Reshaping a nanobody against a MazG-like protein

The target is a MazG-like family protein from Carboxydocella, or possibly one domain of it. The site is an almost entirely helical surface that mixes hydrophobic side chains with charged ones.

Target sequence: MNKEDLLNETMASLAEYLPKLIAGCQKIAEQFHTADEASAMQLLPAAIEGLEWVITAVSELQKFGLLTEIDPSKLTMHFSELESALANRDYILLGDLLEYEIVPVLEEWLDN

Starting nanobody: QVQLQESGGGLVQPGGSLRLSCAASGRTVSNSSMSWFRQAPGKEREFVAVATWLTHSAFYADSVQGRFTVSRDDAKNTVYLQMNSLKPEDTAVYYCAILENRFGDFFDYYWGQGTQVTVSA

Co-folded model of the target and the binder:
């Protein structure tokens, strides 16, 4: 696979996946906000995996001059907040972080 | 296709420790989060811990926070779960998991066969 094909495949995958990740984060946030923490915790690892993948995909594309208006640090800055909120069992904050901090960043990336 | 092989389970007294391993083959897992789930008899499978690949973060279920530690050795394609201060309620089959299709269904994990952990006086 040549370099241009790999870049195009990564761009297409990112565009396809972002809506799924957004919907997943919104579902998890609703579960935390409605005290369905067991269900939220079952899904949270997949959301974290997805967040790391989109950060990496954007960062890799940027090495080749693509998506230069996107700032991956807008997502990475929230990982320590998620860790702390979970360790403190602050499920309302977990839901807030997902819905009001993370989802808007992902939506901005999707529109770009 | 990926194969996950868990090991390290066994019978242990309350308060004891076990270290589980999960070796992956057929796929490099250095770009995948590696997770542990468990299933007690008559219960649904539940999340235990995840070791992230990018940020090197670890997240734990409430019931194991402070007692269990997840780690990974990407060179060996392996994830570990150190379980300390074991309790009878930790008795379960422990499953290693990774995302089966990164771009498929958001919640679609590939599962190992599991390793039995029994905590009994």
């Amino acid at each position: 696979m040549n370099k241009e094909d790999l870049l195009n495949e990564t761009m297409a995958s990112l565009a396809e996946y972002l809506p799924k990740l957004i919907a997943g984060c919104q579902k998890i946030a609703e579960q935390f906000h409605t005290a369905d923490e067991a269900s939220a915790m079952q899904l949270l690892p997949a959301a974290i995996e997805g967040l790391e993948w989109v950060i990496t995909a954007v960062s890799e594309l940027q090495k080749f001059g693509l998506l230069t208006e996107i700032d991956p640090s807008k997502l990475t800055m929230h990982f320590s907040e998620l860790e702390s909120a979970l360790a403190n069992r602050d499920y309302i904050l977990l839901g807030d972080l997902l819905e009001y901090e993370i989802v808007p960043v992902l939506e901005e990336w999707l529109d770009n | 296709q990926v194969q996950l092989q868990e090991s390290g389970g066994g019978l242990v007294q309350p308060g004891g420790s076990l270290r589980l391993s999960c070796a992956a083959s057929g796929r490099t897992v250095s770009n995948s989060s590696m997770s542990w789930f468990r299933q007690a008899p008559g219960k649904e499978r539940e999340f235990v811990a995840v070791a992230t690949w990018l940020t090197h973060s670890a997240f734990y279920a409430d019931s194991v926070q402070g007692r269990f530690t997840v780690s990974r050795d990407d060179a060996k394609n392996t994830v570990y779960l150190q379980m300390n201060s074991l309790k009878p309620e930790d008795t379960a089959v422990y499953y290693c998991a990774i995302l089966e299709n990164r771009f498929g269904d958001f919640f679609d994990y590939y599962w190992g066969q599991g390793t039995q952990v029994t905590v009994s006086a």

Residues are numbered sequentially along each chain, not by an antibody scheme. Every structure and verdict on binding here is computed rather than measured. Each variant is built on the best design so far, called the reference, and compared with it. Swaps always refer to the binder.

1. Problem: What does G104D do in CDR3? Solution: Predicted binding is essentially unchanged, so the reference stays. The glycine's backbone hydrogen-bonds to target K20. Aspartate could in principle pair with that lysine, but it only grazes it, and the hydrogen bond disappears.

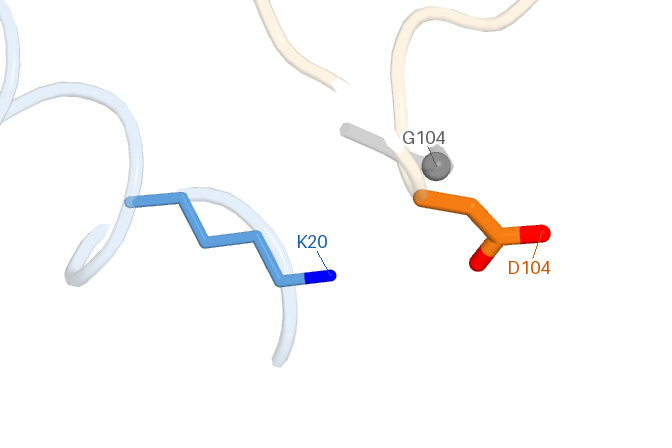
G104D beside target K20, with the old residue in gray, the new one in orange and the target in blue. Throughout, dashed lines are the polar contacts of just the one model drawn; some don't hold up in repeat predictions, and the text doesn't count them.

2. Problem: How does L54V fare in CDR2? Solution: It comes out level in the prediction and is not kept. The shorter valine loses touch with target I55 but retains both the packing and the backbone hydrogen bond to target E52. The I55 contact appears to matter little.

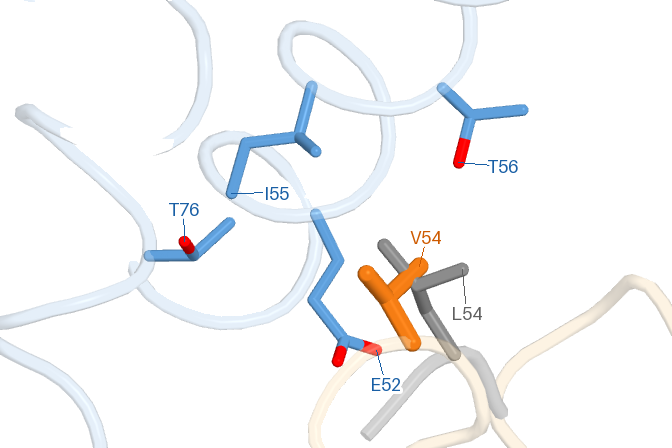
L54V with target E52, I55, T56 and T76.

3. Problem: What follows from S57R, also in CDR2? Solution: This variant is more likely to bind, by the model, and becomes the reference. Serine hardly reaches the target. Arginine lies against target F79 and S80 and forms a salt bridge with target E83. A long, positively charged side chain plausibly suits this aromatic and acidic patch.

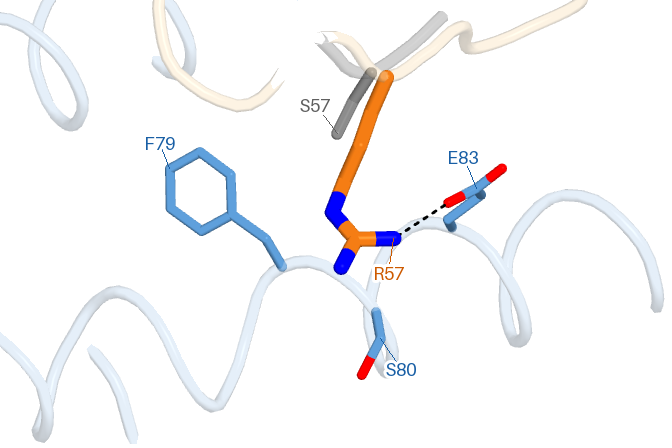
S57R with target F79, S80 and E83.

4. Problem: What is the effect of Y109H in CDR3? Solution: Predicted binding is reduced, and tyrosine stays. It hydrogen-bonds to the backbone of target Q42, whereas the smaller histidine finds no lasting contact. Binder F37, T52 and R57 also lose interactions, so the cost may be spread across the interface.

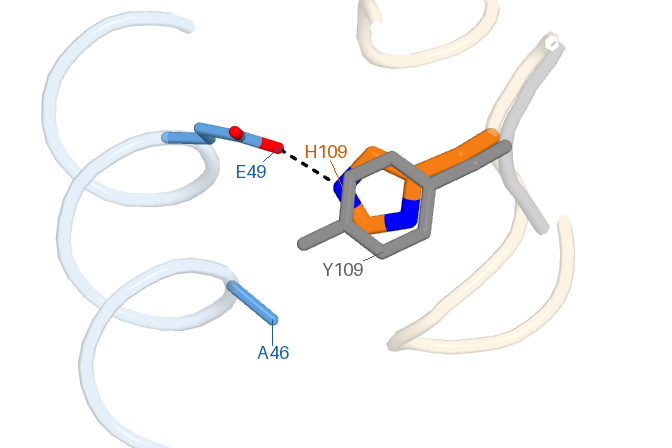
Y109H with target A46 and E49, the old binder overlaid on the new pose.

5. Problem: How does CDR1 respond to N31L? Solution: The variant comes out far behind in the prediction and is dropped. Asparagine only brushes target E49, and leucine makes no stable contact, so local contacts explain little. Elsewhere, binder T52 loses its hydrogen bond to target E52, hinting that the loops sit differently.

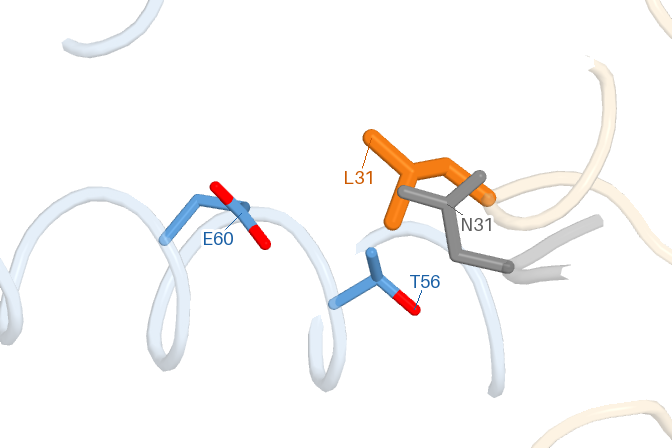
N31L with target T56 and E60, the old binder overlaid on the new pose.

6. Problem: What happens with F107A in CDR3? Solution: Predicted binding is improved, making this the new reference. Phenylalanine rests against target L43, which alanine scarcely reaches, but neighboring binder F106 now picks up that contact. Removing one bulky ring may let the other settle in.

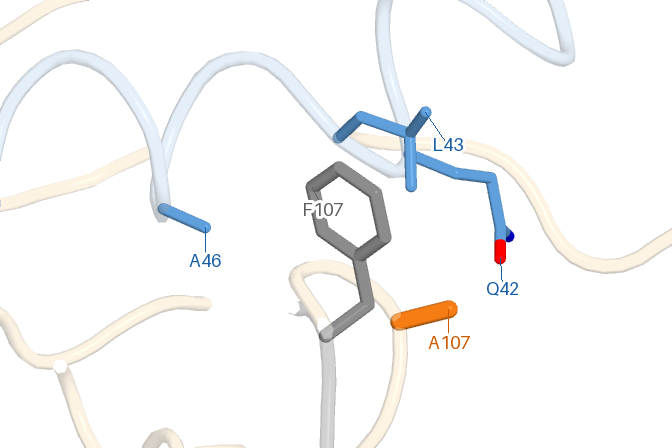
F107A with target Q42, L43 and A46.

7. Problem: What does N31S do in CDR1? Solution: The variant is about as likely to bind, by the model, and the reference stands. Serine, like asparagine, only skims target E49. Together with the leucine result, this suggests a preference for small polar residues here.

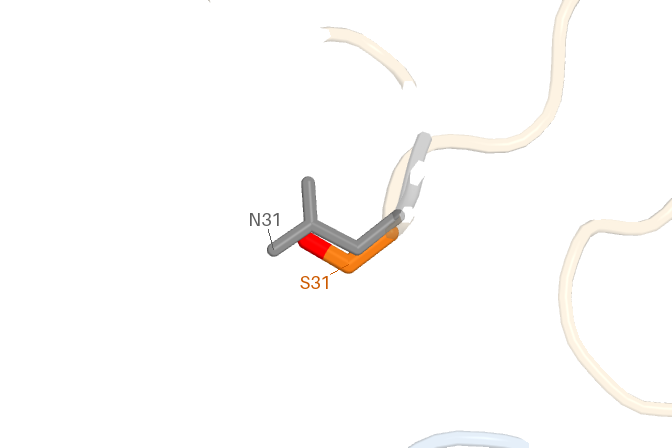
N31S, with no target residue near enough to draw.

8. Problem: How does W53G play out in CDR2? Solution: It comes out ahead in the prediction and is carried forward. The binder's tryptophan contacts target E52, W53 and T56, while glycine has only a faint contact with E52. However, binder L54 now meets target W53, and binder T55 packs against target E52. The extra room or flexibility may let the loop fit better.

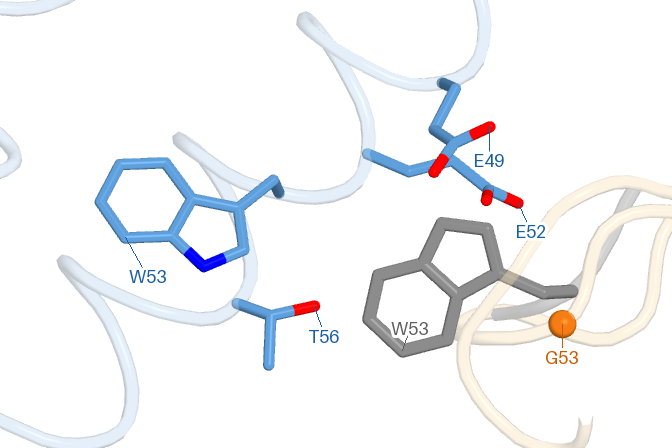
W53G with target E49, E52, W53 and T56.

9. Problem: What comes of Y109F in CDR3? Solution: Predicted binding holds steady, and the swap is not adopted. Without the hydroxyl, the hydrogen bond to target Q42 goes, but the ring leans on target P45. Given the histidine result, a larger, more hydrophobic ring seems to matter more than that bond.

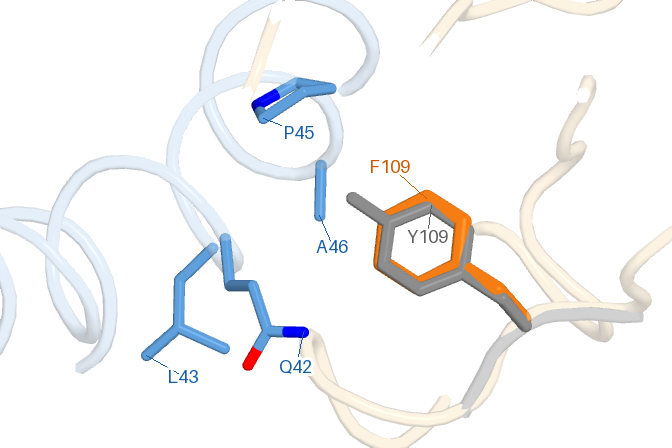
Y109F with target Q42, L43, P45 and A46.

10. Problem: What does L54V do now that glycine precedes it in CDR2? Solution: The variant is less likely to bind, by the model, so leucine stays. Valine gains a backbone hydrogen bond to target E52 but misses target W53. Leucine has taken on that contact since the earlier test, which may be why shortening it now has a cost.

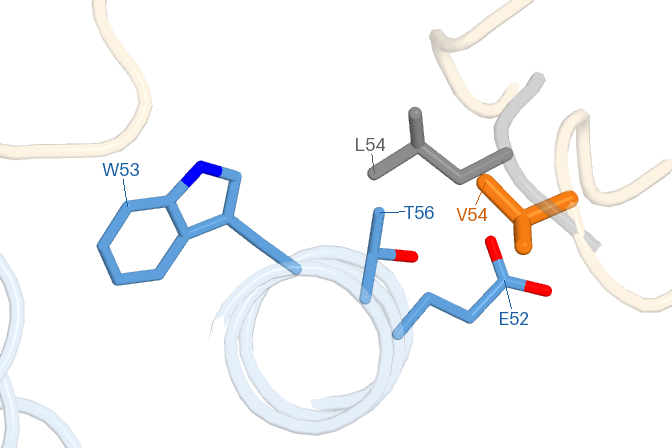
L54V with target E52, W53 and T56.

11. Problem: What happens when R57S restores the original CDR2 serine? Solution: Predicted binding is reduced, and arginine is retained. In this reference, arginine's steady contact is with target F79, without the earlier salt bridge. Serine holds on to nothing, suggesting that reach matters even apart from charge pairing.

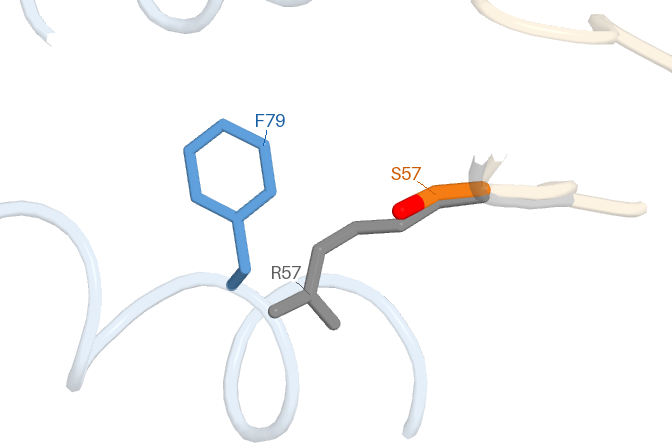
R57S with target F79.

12. Problem: How does S33P fare in CDR1? Solution: It falls far behind in the prediction and is set aside. Both residues touch target E49, but only serine makes a backbone hydrogen bond to it. Proline has no amide hydrogen to donate and restricts the backbone, either of which could explain the drop.

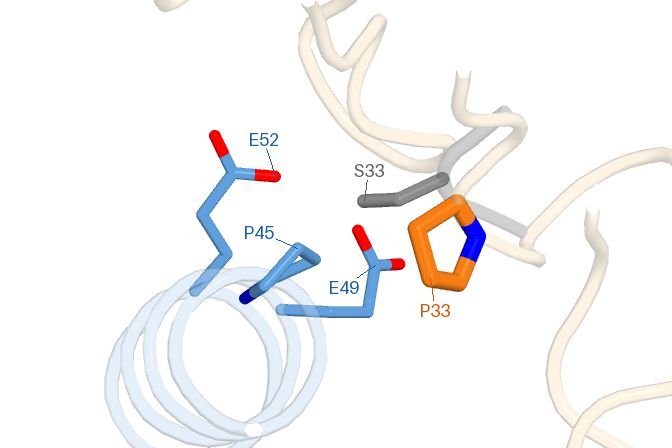
S33P with target P45, E49 and E52.

13. Problem: What follows from the CDR3 charge reversal R102E? Solution: Predicted binding is sharply reduced, leaving the reference in place. Arginine forms a salt bridge with target E49 and lies against target W53. Glutamate keeps neither interaction and is probably repelled by E49. A new salt bridge between binder D105 and target K20 does not compensate.

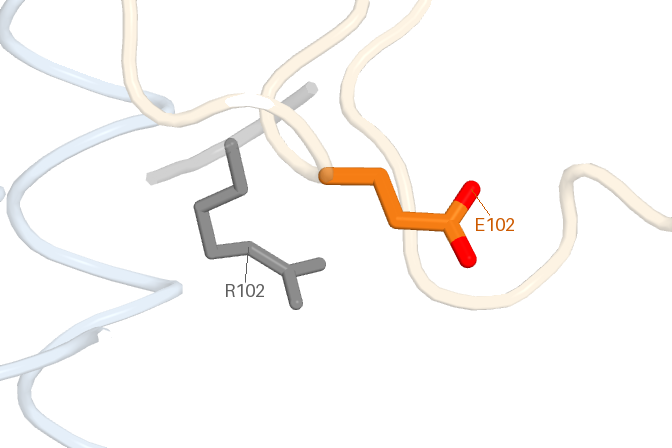
R102E, the old binder overlaid on the new pose, with no target residue near enough to draw.

14. Problem: What is the effect of F59I in CDR2? Solution: The variant is much less likely to bind, by the model, and is discarded. Phenylalanine spans target I48, F79, E83 and L86, while isoleucine reaches only I48. Hydrophobicity alone seems insufficient, as this patch apparently needs the ring's breadth.

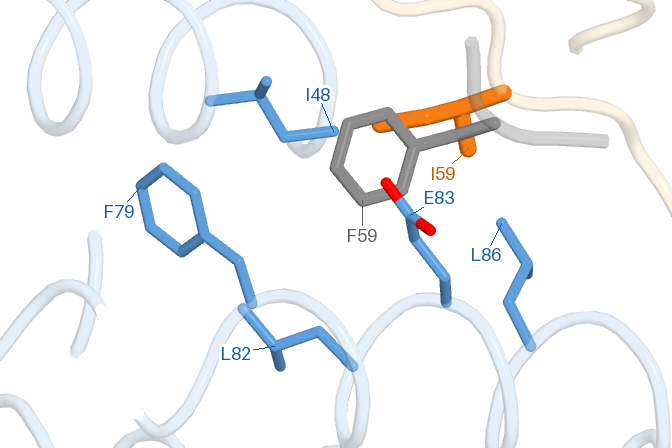
F59I with target I48, F79, L82, E83 and L86.

15. Problem: What does G104E do in CDR3? Solution: It comes out behind in the prediction, so glycine remains. Glycine now only grazes target K20, and glutamate makes a backbone hydrogen bond to it, though no salt bridge. Binder F59 loses target F79, but the contacts give no clear explanation.

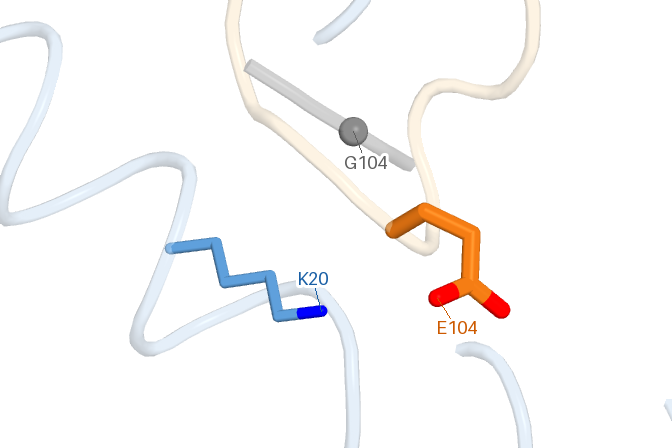
G104E with target K20.

16. Problem: How does CDR2 take A58T? Solution: Predicted binding is about the same, and alanine stays. Both residues sit at the fringe of target E83, so the added hydroxyl and methyl groups seem to have little to engage.

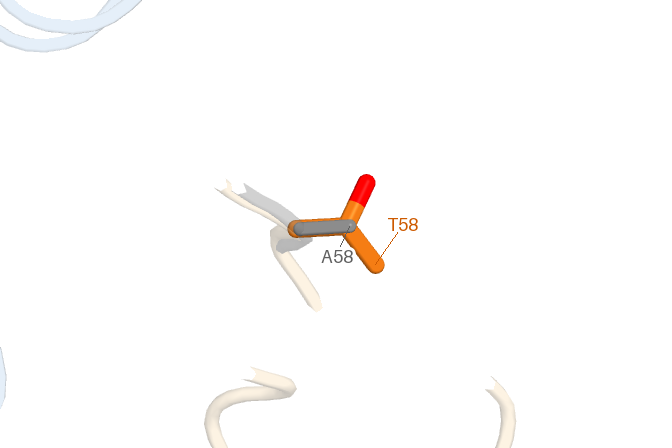
A58T, with no target residue near enough to draw.

17. Problem: What happens with R102P in CDR3? Solution: The variant lands far behind in the prediction and is not kept. Proline touches target S13, Y17 and W53 but gives up the salt bridge to target E49. Glutamate loses that bridge too, pointing to its importance, although proline may also distort the loop.

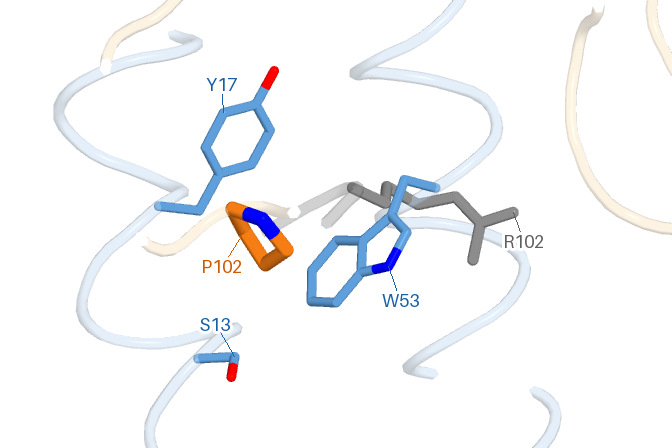
R102P with target S13, Y17 and W53, the old binder overlaid on the new pose.

The best design overall carries W53G/S57R/F107A. It comes out far ahead of the start in the prediction, with a confidently modelled interface.

Final nanobody: QVQLQESGGGLVQPGGSLRLSCAASGRTVSNSSMSWFRQAPGKEREFVAVATGLTHRAFYADSVQGRFTVSRDDAKNTVYLQMNSLKPEDTAVYYCAILENRFGDFADYYWGQGTQVTVSA

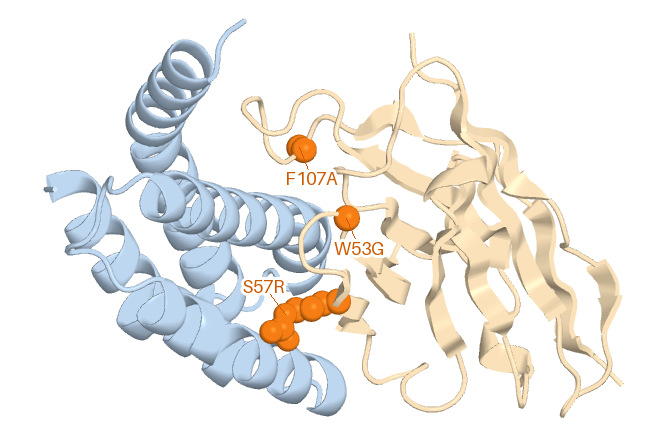
The final complex, with the target in pale blue, the binder in pale orange and the changed side chains as orange spheres.

What does this target want? The predictions favor a binder that engages target E49 through both arginine at 102 and a backbone hydrogen bond from serine at 33. They also favor a broad aromatic ring at 59 over target I48, F79 and L86, with a long side chain such as arginine at 57 reaching F79. Binder T52 and T55 hydrogen-bond to target E52, and binder F47, F103 and F106 add packing, though none of these is tested by a swap.

Small residues do better in the model at binder positions 53 and 107, perhaps by making room for their neighbors. With glycine at 53, leucine is preferred at 54, where it reaches target W53. Position 109 accepts tyrosine or phenylalanine, and 31 accepts asparagine or serine.

The predictions argue most strongly against proline at 33 or 102, glutamate at 102, leucine at 31 and isoleucine at 59. Histidine at 109 and glutamate at 104 carry smaller predicted costs.